A tryptophan, the only aromatic residue at the binding site, sits among leucines and glutamates on the target, a DUF1918 domain-containing protein from Patulibacter. The binder is a nanobody. Nothing here was tested at the bench: all structures and effects on binding are computed.

Target: MTETISSFEQARPGDWLESPVAGGGPPRRGLILEVRGGPGHRRFLVRWDEEHEAIHYPEPHERLRRE

Starting nanobody: QVQLVESGGGLVQAGGSLRLSCAVSGRTFRPYAMGWFRQAPGKEREFVATIYVRSGRPLYADSVKGRFTISRDTAKNMVFLQMNSLKIEDTALYYCAVLDYSSYYNPFSSNYYGYWGQGTQVTVSS

Structure prediction before any mutation:
């Protein structure tokens, strides 16, 4: 059961960040490993693949999904 | 057949420490991650910590970060959980689990762990 989380303020480690891709294919997915920053200033440590992690600032068109 | 056996649980006063151990035996391929989940009565099983076997990198639930330390011994196929500054809220049945799948996995979610122990009880008293 996967649910869409309505606000980046509710993000937690283990949530998936989905970013739309051009051309309408499946969205790019990254796993949130850490939630950083205070309210209104959230940024995430995101694992995009097994050996690639980056600090990511959420964008309005991105979605959070929770399993 | 793969077996996971937890040990080290018990009764401890709040503020105290315990060290859990998990031994993995059988014909399993080298696990991708080894971790700990816990379940209190009437609650869903929740993630505690996991460690990537190859890199040794740990991940923790926010509720235990700074108090618990996960480690592993790859030669002996063991994982350990050092639990310090224990709180009454840490009372639960603690399960060892193994993740043997890599692509698109979520180590925070119990759904991705294919092998489970029977659990060891940790009880924290006031």
């Amino acid at each position: 059961m996967t649910e869409t989380i309505s606000s980046f303020e509710q993000a937690r480690p283990g949530d998936w960040l989905e970013s739309p891709v051009a051309g309408g294919g499946p969205p790019r997915r990254g796993l949130i490993l850490e939630v950083r920053g205070g309210p209104g200033h959230r940024r995430f440590l995101v694992r995009w693949d097994e050996e690639h992690e980056a600090i990511h600032y959420p964008e309005p068109h991105e979605r959070l999904r929770r399993e | 057949q793969v077996q996971l056996v937890e040990s080290g649980g018990g009764l401890v006063q709040a503020g105290g420490s315990l060290r859990l151990s998990c031994a993995v035996s059988g014909r399993t391929f080298r696990p991708y991650a080894m971790g700990w989940f816990r379940q209190a009565p009437g609650k869903e099983r929740e993630f505690v910590a996991t460690i990537y076997v190859r890199s040794g990198r740990p991940l923790y639930a926010d509720s235990v970060k700074g108090r618990f330390t996960i480690s592993r011994d790859t030669a002996k196929n063991m994982v350990f959980l050092q639990m310090n500054s224990l709180k009454i809220e840490d009372t639960a049945l603690y399960y060892c689990a193994v993740l043997d799948y890599s692509s698109y996995y979520n180590p925070f979610s119990s759904n991705y762990y294919g092998y489970w122990g029977q659990g060891t009880q940790v009880t924290v008293s006031s």

Numbering runs sequentially along each chain rather than by an antibody scheme. Every change is in the binder, and target residues are marked as such. Each variant is made from and compared with the reference, the best design so far.

## Variant 1

Tyr32 in CDR1 rests against target Glu50, and Phe108 in CDR3 covers target Pro13, Gly14, Leu31 and Leu33. Is the predicted effect of Tyr32→His with Phe108→Leu enhancing, neutral or detrimental?

Result: Detrimental. No reliable pose emerges. Leucine may cover that largely nonpolar patch less fully, but either change could be responsible.

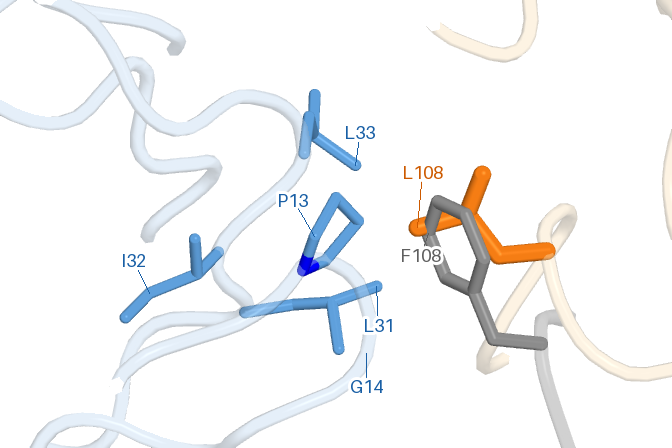
Phe108→Leu by target Pro13, Gly14, Leu31 and Leu33, with the old side chain gray, the new one orange and the target blue. These views use one predicted model apiece and draw its polar contacts as dashes; the description keeps to bonds found in a majority of the models.

## Variant 2

Arg54 in CDR2 forms a salt bridge with target Glu51. In CDR3, Tyr104 grazes target Trp16 and Arg29, while Tyr105 lies against target Arg47 and makes a backbone hydrogen bond to it. Are Arg54→Phe, Tyr104→His and Tyr105→Trp predicted to strengthen or weaken binding?

Result: Predicted to weaken it. The binder's placement becomes uncertain. Phenylalanine cannot form the salt bridge, which is one possible cause.

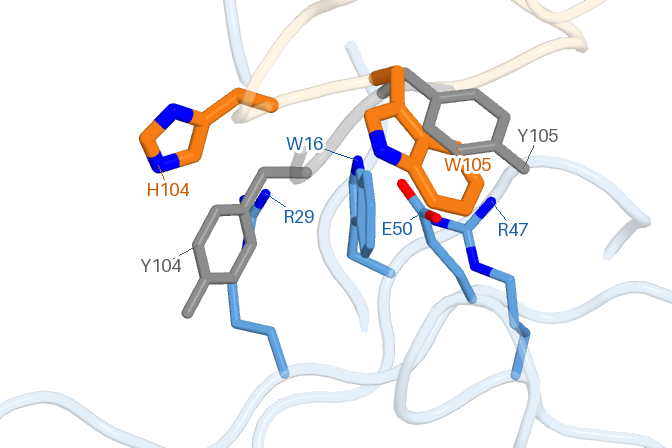
Tyr104→His and Tyr105→Trp, overlaid on the reference pose, by target Trp16, Arg29 and Arg47.

## Variant 3

Tyr32 meets target Glu50, Tyr52 in CDR2 brushes target Arg47, and Pro107 in CDR3 sits against target Leu31. Do Tyr32→Asp, Tyr52→Phe and Pro107→Ile compromise predicted binding?

Result: Yes, and no dependable pose is found. Aspartate may repel the glutamate, and losing proline may loosen the loop.

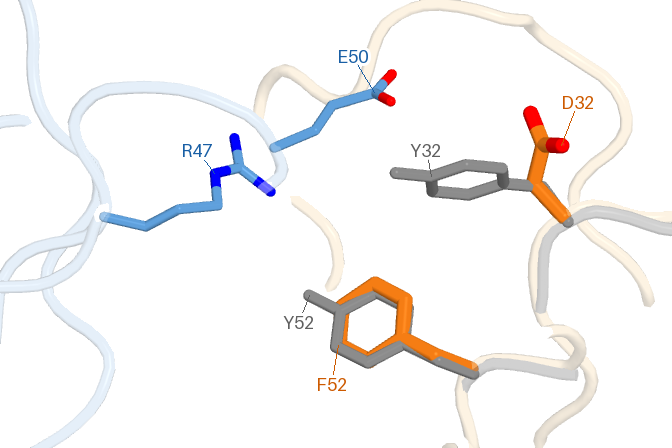
Tyr32→Asp and Tyr52→Phe, overlaid on the reference pose, by target Arg47 and Glu50.

## Variant 4

Arg54 pairs with target Glu51, Pro107 touches target Leu31, and Ser109 in CDR3 just reaches target Glu67. Do Arg54→Leu, Pro107→Asn and Ser109→Arg gain or lose predicted affinity?

Result: They lose it. The complex is poorly defined. Both a charge pair and a nonpolar contact are at stake, and their effects cannot be separated.

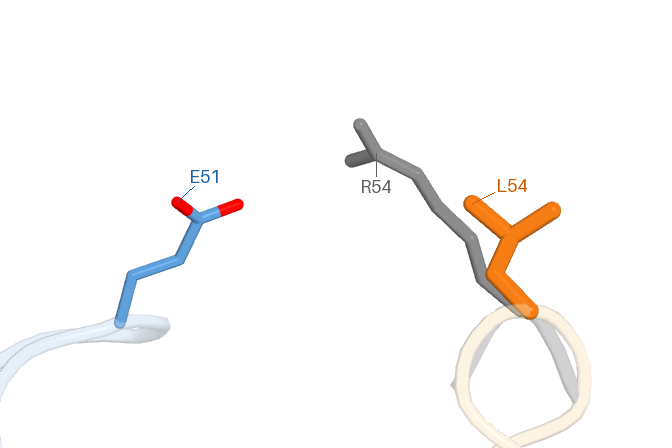
Arg54→Leu, overlaid on the reference pose, by target Glu51.

## Variant 5

Leu59 in CDR2 nestles against target Leu33. How would you classify the predicted effect of Leu59→Asn?

Result: Detrimental. This change alone leaves the pose unresolved, probably because a polar amide is a poor partner for leucine.

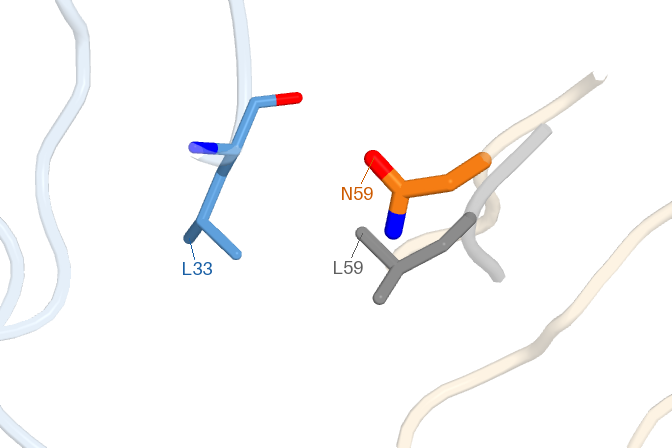
Leu59→Asn by target Leu33.

## Variant 6

Asn106 in CDR3 hydrogen-bonds to the backbone of target Gly14 and touches target Trp16 and Leu31. Phe108 covers the neighboring patch, and Tyr32 meets target Glu50. Should Tyr32→Ile, Asn106→Ser and Phe108→Tyr strengthen or weaken binding?

Result: They are predicted to weaken it, with no clear pose. Serine may be too short for the hydrogen bond, or tyrosine's hydroxyl may fit the patch poorly.

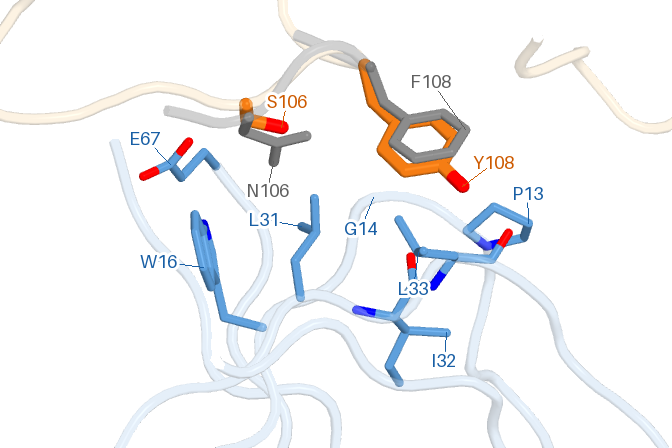
Asn106→Ser and Phe108→Tyr, overlaid on the reference pose, by target Gly14, Trp16, Leu31 and Leu33.

## Variant 7

Arg57 in CDR2 makes a salt bridge with target Glu53. Does Arg57→His compromise predicted binding?

Result: Yes. The binder cannot be placed reliably. Histidine is shorter and mostly uncharged, so it likely fails to hold the glutamate.

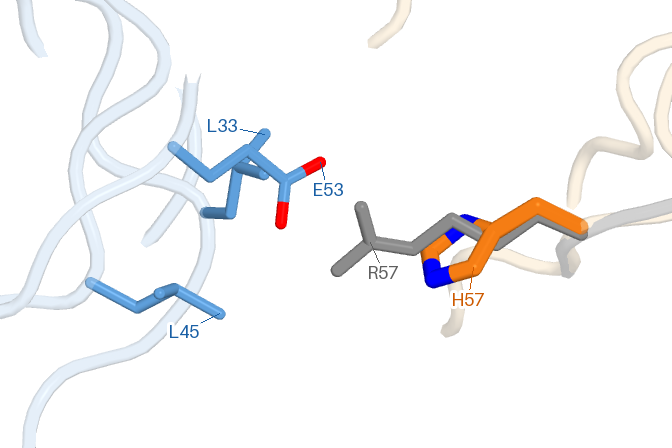
Arg57→His, overlaid on the reference pose, by target Leu33, Leu45 and Glu53.

## Variant 8

Ser102 in CDR3 skims target Glu50. Does Ser102→Arg gain or lose predicted affinity?

Result: Neither; it stays about the same, and the reference stands. The arginine also only skims the glutamate, so nearby opposite charges do not guarantee a salt bridge.

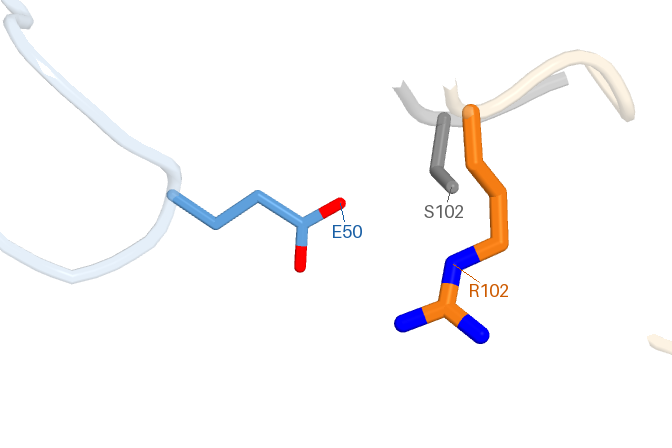
Ser102→Arg by target Glu50.

## Variant 9

Tyr112 in CDR3 leans on target Glu67 and hydrogen-bonds to it. Is Tyr112→Ile expected to be enhancing, neutral or detrimental?

Result: Detrimental. The pose becomes doubtful, plausibly because isoleucine has neither the ring nor the hydroxyl.

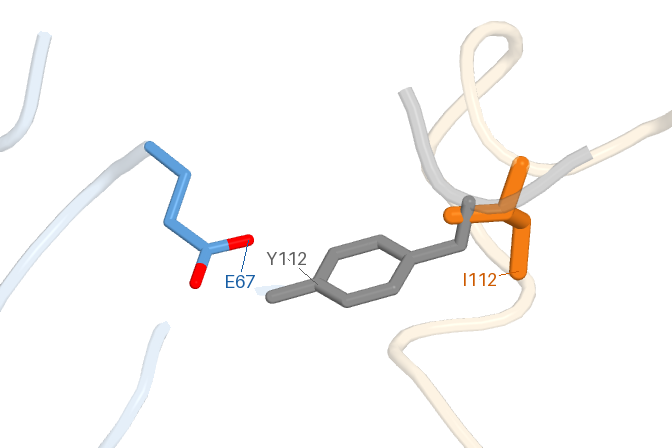
Tyr112→Ile by target Glu67.

## Variant 10

In CDR3, Tyr101 has no lasting target contact, and Ser109 just reaches target Glu67. Are Tyr101→Arg and Ser109→Arg predicted to strengthen or weaken binding?

Result: Predicted to strengthen it, and both enter the reference. Arg109 lies along target Glu67 and hydrogen-bonds to its backbone, while Tyr52 gains a hydrogen bond to target Arg47. Arg101 makes no regular contact, though added positive charge may suit this acidic site. Neither change can be credited alone.

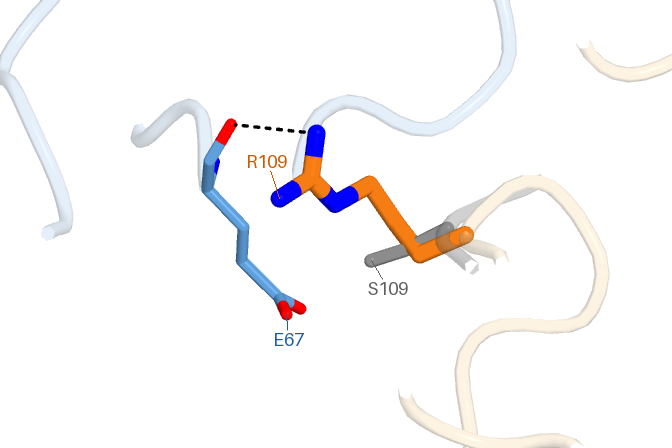
Ser109→Arg by target Glu67.

## Variant 11

Tyr105 now only grazes target Trp16, Leu31 and Arg47. Does Tyr105→Leu compromise predicted binding?

Result: It doesn't; it strengthens it, and the change is kept. Leucine brushes target Trp16 and Leu31, and Tyr52 trades its hydrogen bond for contact with target Leu33. The smaller side chain may let its neighbors settle better.

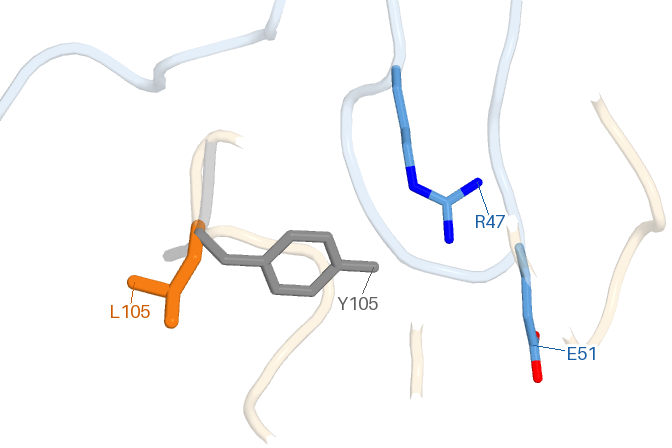
Tyr105→Leu by target Arg47 and Glu51.

## Variant 12

Tyr32 meets target Glu50, and Tyr52 lies against target Leu33 and Arg47. Asn106 touches target Trp16 and hydrogen-bonds to target Gly14 and Glu67. Do Tyr32→His, Tyr52→Met and Asn106→Val gain or lose predicted affinity?

Result: They lose a great deal, and no credible pose remains. Valine's side chain cannot make hydrogen bonds, though the other changes may contribute.

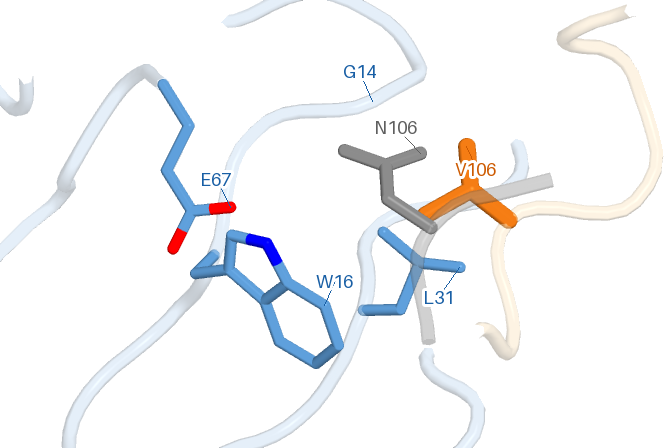
Asn106→Val by target Gly14, Trp16, Leu31 and Glu67.

## Variant 13

Tyr32 rests against target Glu50, and Tyr112 hydrogen-bonds to target Glu67. How would you classify the predicted effect of Tyr32→Arg with Tyr112→Phe?

Result: Strongly detrimental. The arrangement of the chains is uncertain. The missing hydroxyl at 112 is a suspect, consistent with variant 9, but is not isolated here.

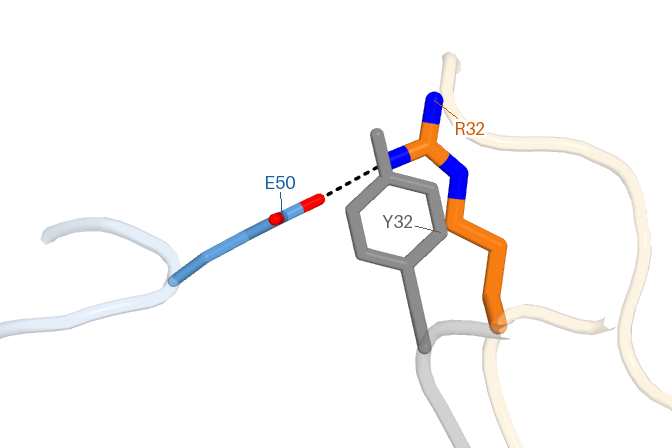
Tyr32→Arg by target Glu50.

## Variant 14

Arg54 now forms salt bridges with target Glu50 and Glu51. Should Arg54→Lys strengthen or weaken binding?

Result: It is predicted to strengthen it, and lysine joins the reference. It keeps the charge but bridges only to target Glu51, so the contacts do not explain the gain.

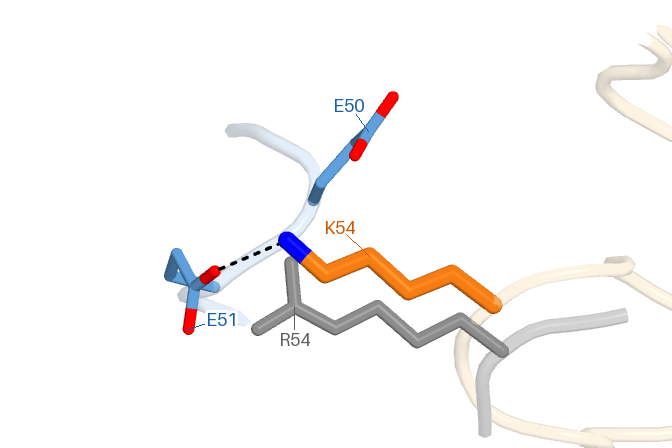
Arg54→Lys by target Glu50 and Glu51.

## Variant 15

Asn106 hydrogen-bonds to target Glu67 and the backbone of target Gly14, while touching target Trp16 and Leu31. Does Asn106→Thr compromise predicted binding?

Result: Yes, severely, leaving no trustworthy pose. Like serine and valine, threonine lacks the amide that probably lets asparagine reach both hydrogen-bond partners.

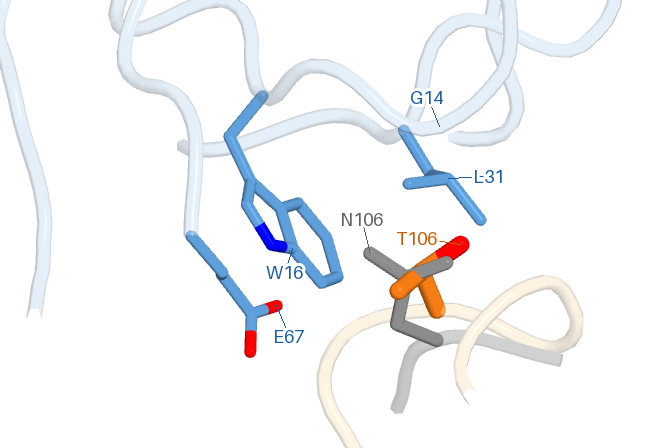
Asn106→Thr, overlaid on the reference pose, by target Gly14, Trp16, Leu31 and Glu67.

## Variant 16

Leu105 lightly touches target Trp16 and Leu31. Does Leu105→Tyr gain or lose predicted affinity?

Result: It loses a great deal. Tyrosine makes only glancing contacts. Arg57 gains a salt bridge with target Glu34, but two links present in the reference disappear: Tyr32's hydrogen bond to target Arg47 and Arg101's salt bridge with target Glu50. In line with variant 11, the ring seems to disturb its neighbors.

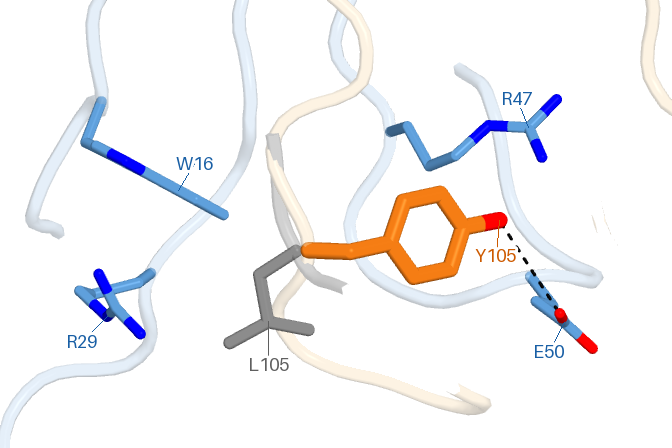
Leu105→Tyr by target Trp16, Arg29, Arg47 and Glu50.

## Variant 17

Tyr32 hydrogen-bonds to target Arg47 and touches target Glu50, while Ser102 has no lasting contact. Arg109 holds target Glu67 through a salt bridge and a backbone hydrogen bond. Are Tyr32→Ile, Ser102→Asp and Arg109→Asn expected to be enhancing, neutral or detrimental?

Result: Enhancing, and all three are carried forward. Ile32 grazes target Glu50, Asp102 makes no regular contact, and Asn109 hydrogen-bonds to target Glu67. Arg30 in CDR1 replaces Arg101 as the salt-bridge partner of target Glu50. Arg57 meets target Leu45, and Ser103 gains a backbone hydrogen bond to target Arg47. The benefit may come from this rearrangement, with no single change isolated.

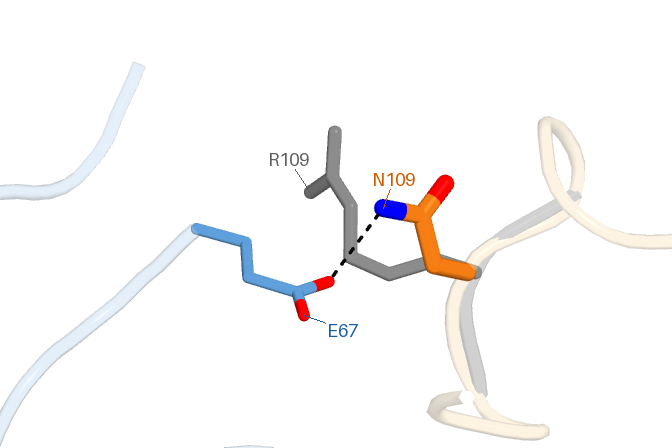
Arg109→Asn by target Glu67.

## Variant 18

Arg30 forms a salt bridge with target Glu50. Is Arg30→Leu predicted to strengthen or weaken binding?

Result: Predicted to weaken it. Leucine finds no steady partner, and Arg57 loses contact with target Leu45. The missing charge pair is the likely cause.

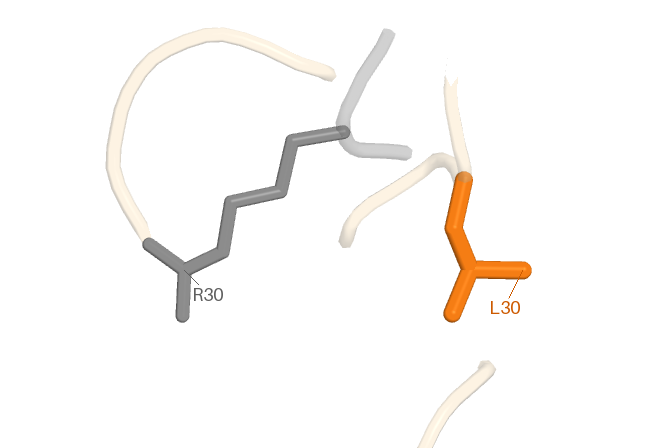
Arg30→Leu, with the reference binder overlaid on the new pose and no target residue close enough to show.

## What the target wants

The best design is variant 17, predicted to bind far better than the start, with a confidently modelled interface. It carries Tyr32→Ile, Arg54→Lys, Tyr101→Arg, Ser102→Asp, Tyr105→Leu and Ser109→Asn.

Final nanobody: QVQLVESGGGLVQAGGSLRLSCAVSGRTFRPIAMGWFRQAPGKEREFVATIYVKSGRPLYADSVKGRFTISRDTAKNMVFLQMNSLKIEDTALYYCAVLDRDSYLNPFNSNYYGYWGQGTQVTVSS

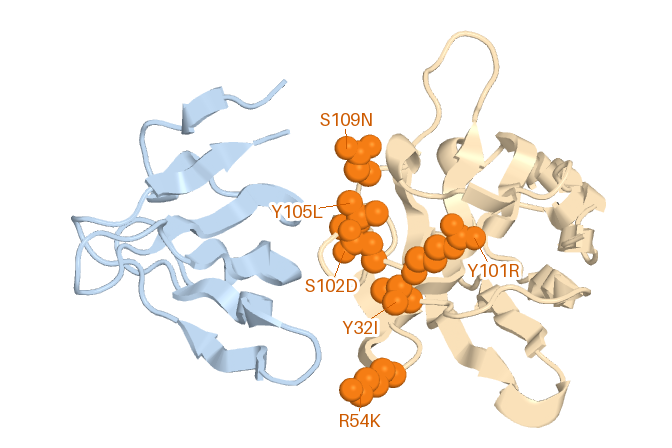
The final complex, with the target pale blue, the binder pale orange and side chains that differ from the start as orange spheres.

The predictions favor nonpolar cover for target Leu31 and Leu33, supplied by Tyr52, Leu59, Pro107 and Phe108, although only Leu59 was changed alone. They favor positive side chains facing the acidic edge: Arg30 for target Glu50, Lys54 for target Glu51 and Arg57 for target Glu53. Asn106 appears to be a key anchor, linking the backbone of target Gly14 with target Glu67, which also takes hydrogen bonds from Asn109 and Tyr112. Position 102 appears tolerant, and position 32 need not be aromatic.

The predictions argue against a polar residue at 59, a tyrosine ring at 105, removing the charge at 30 or 57, and giving up the amide at 106 or the tyrosine at 112.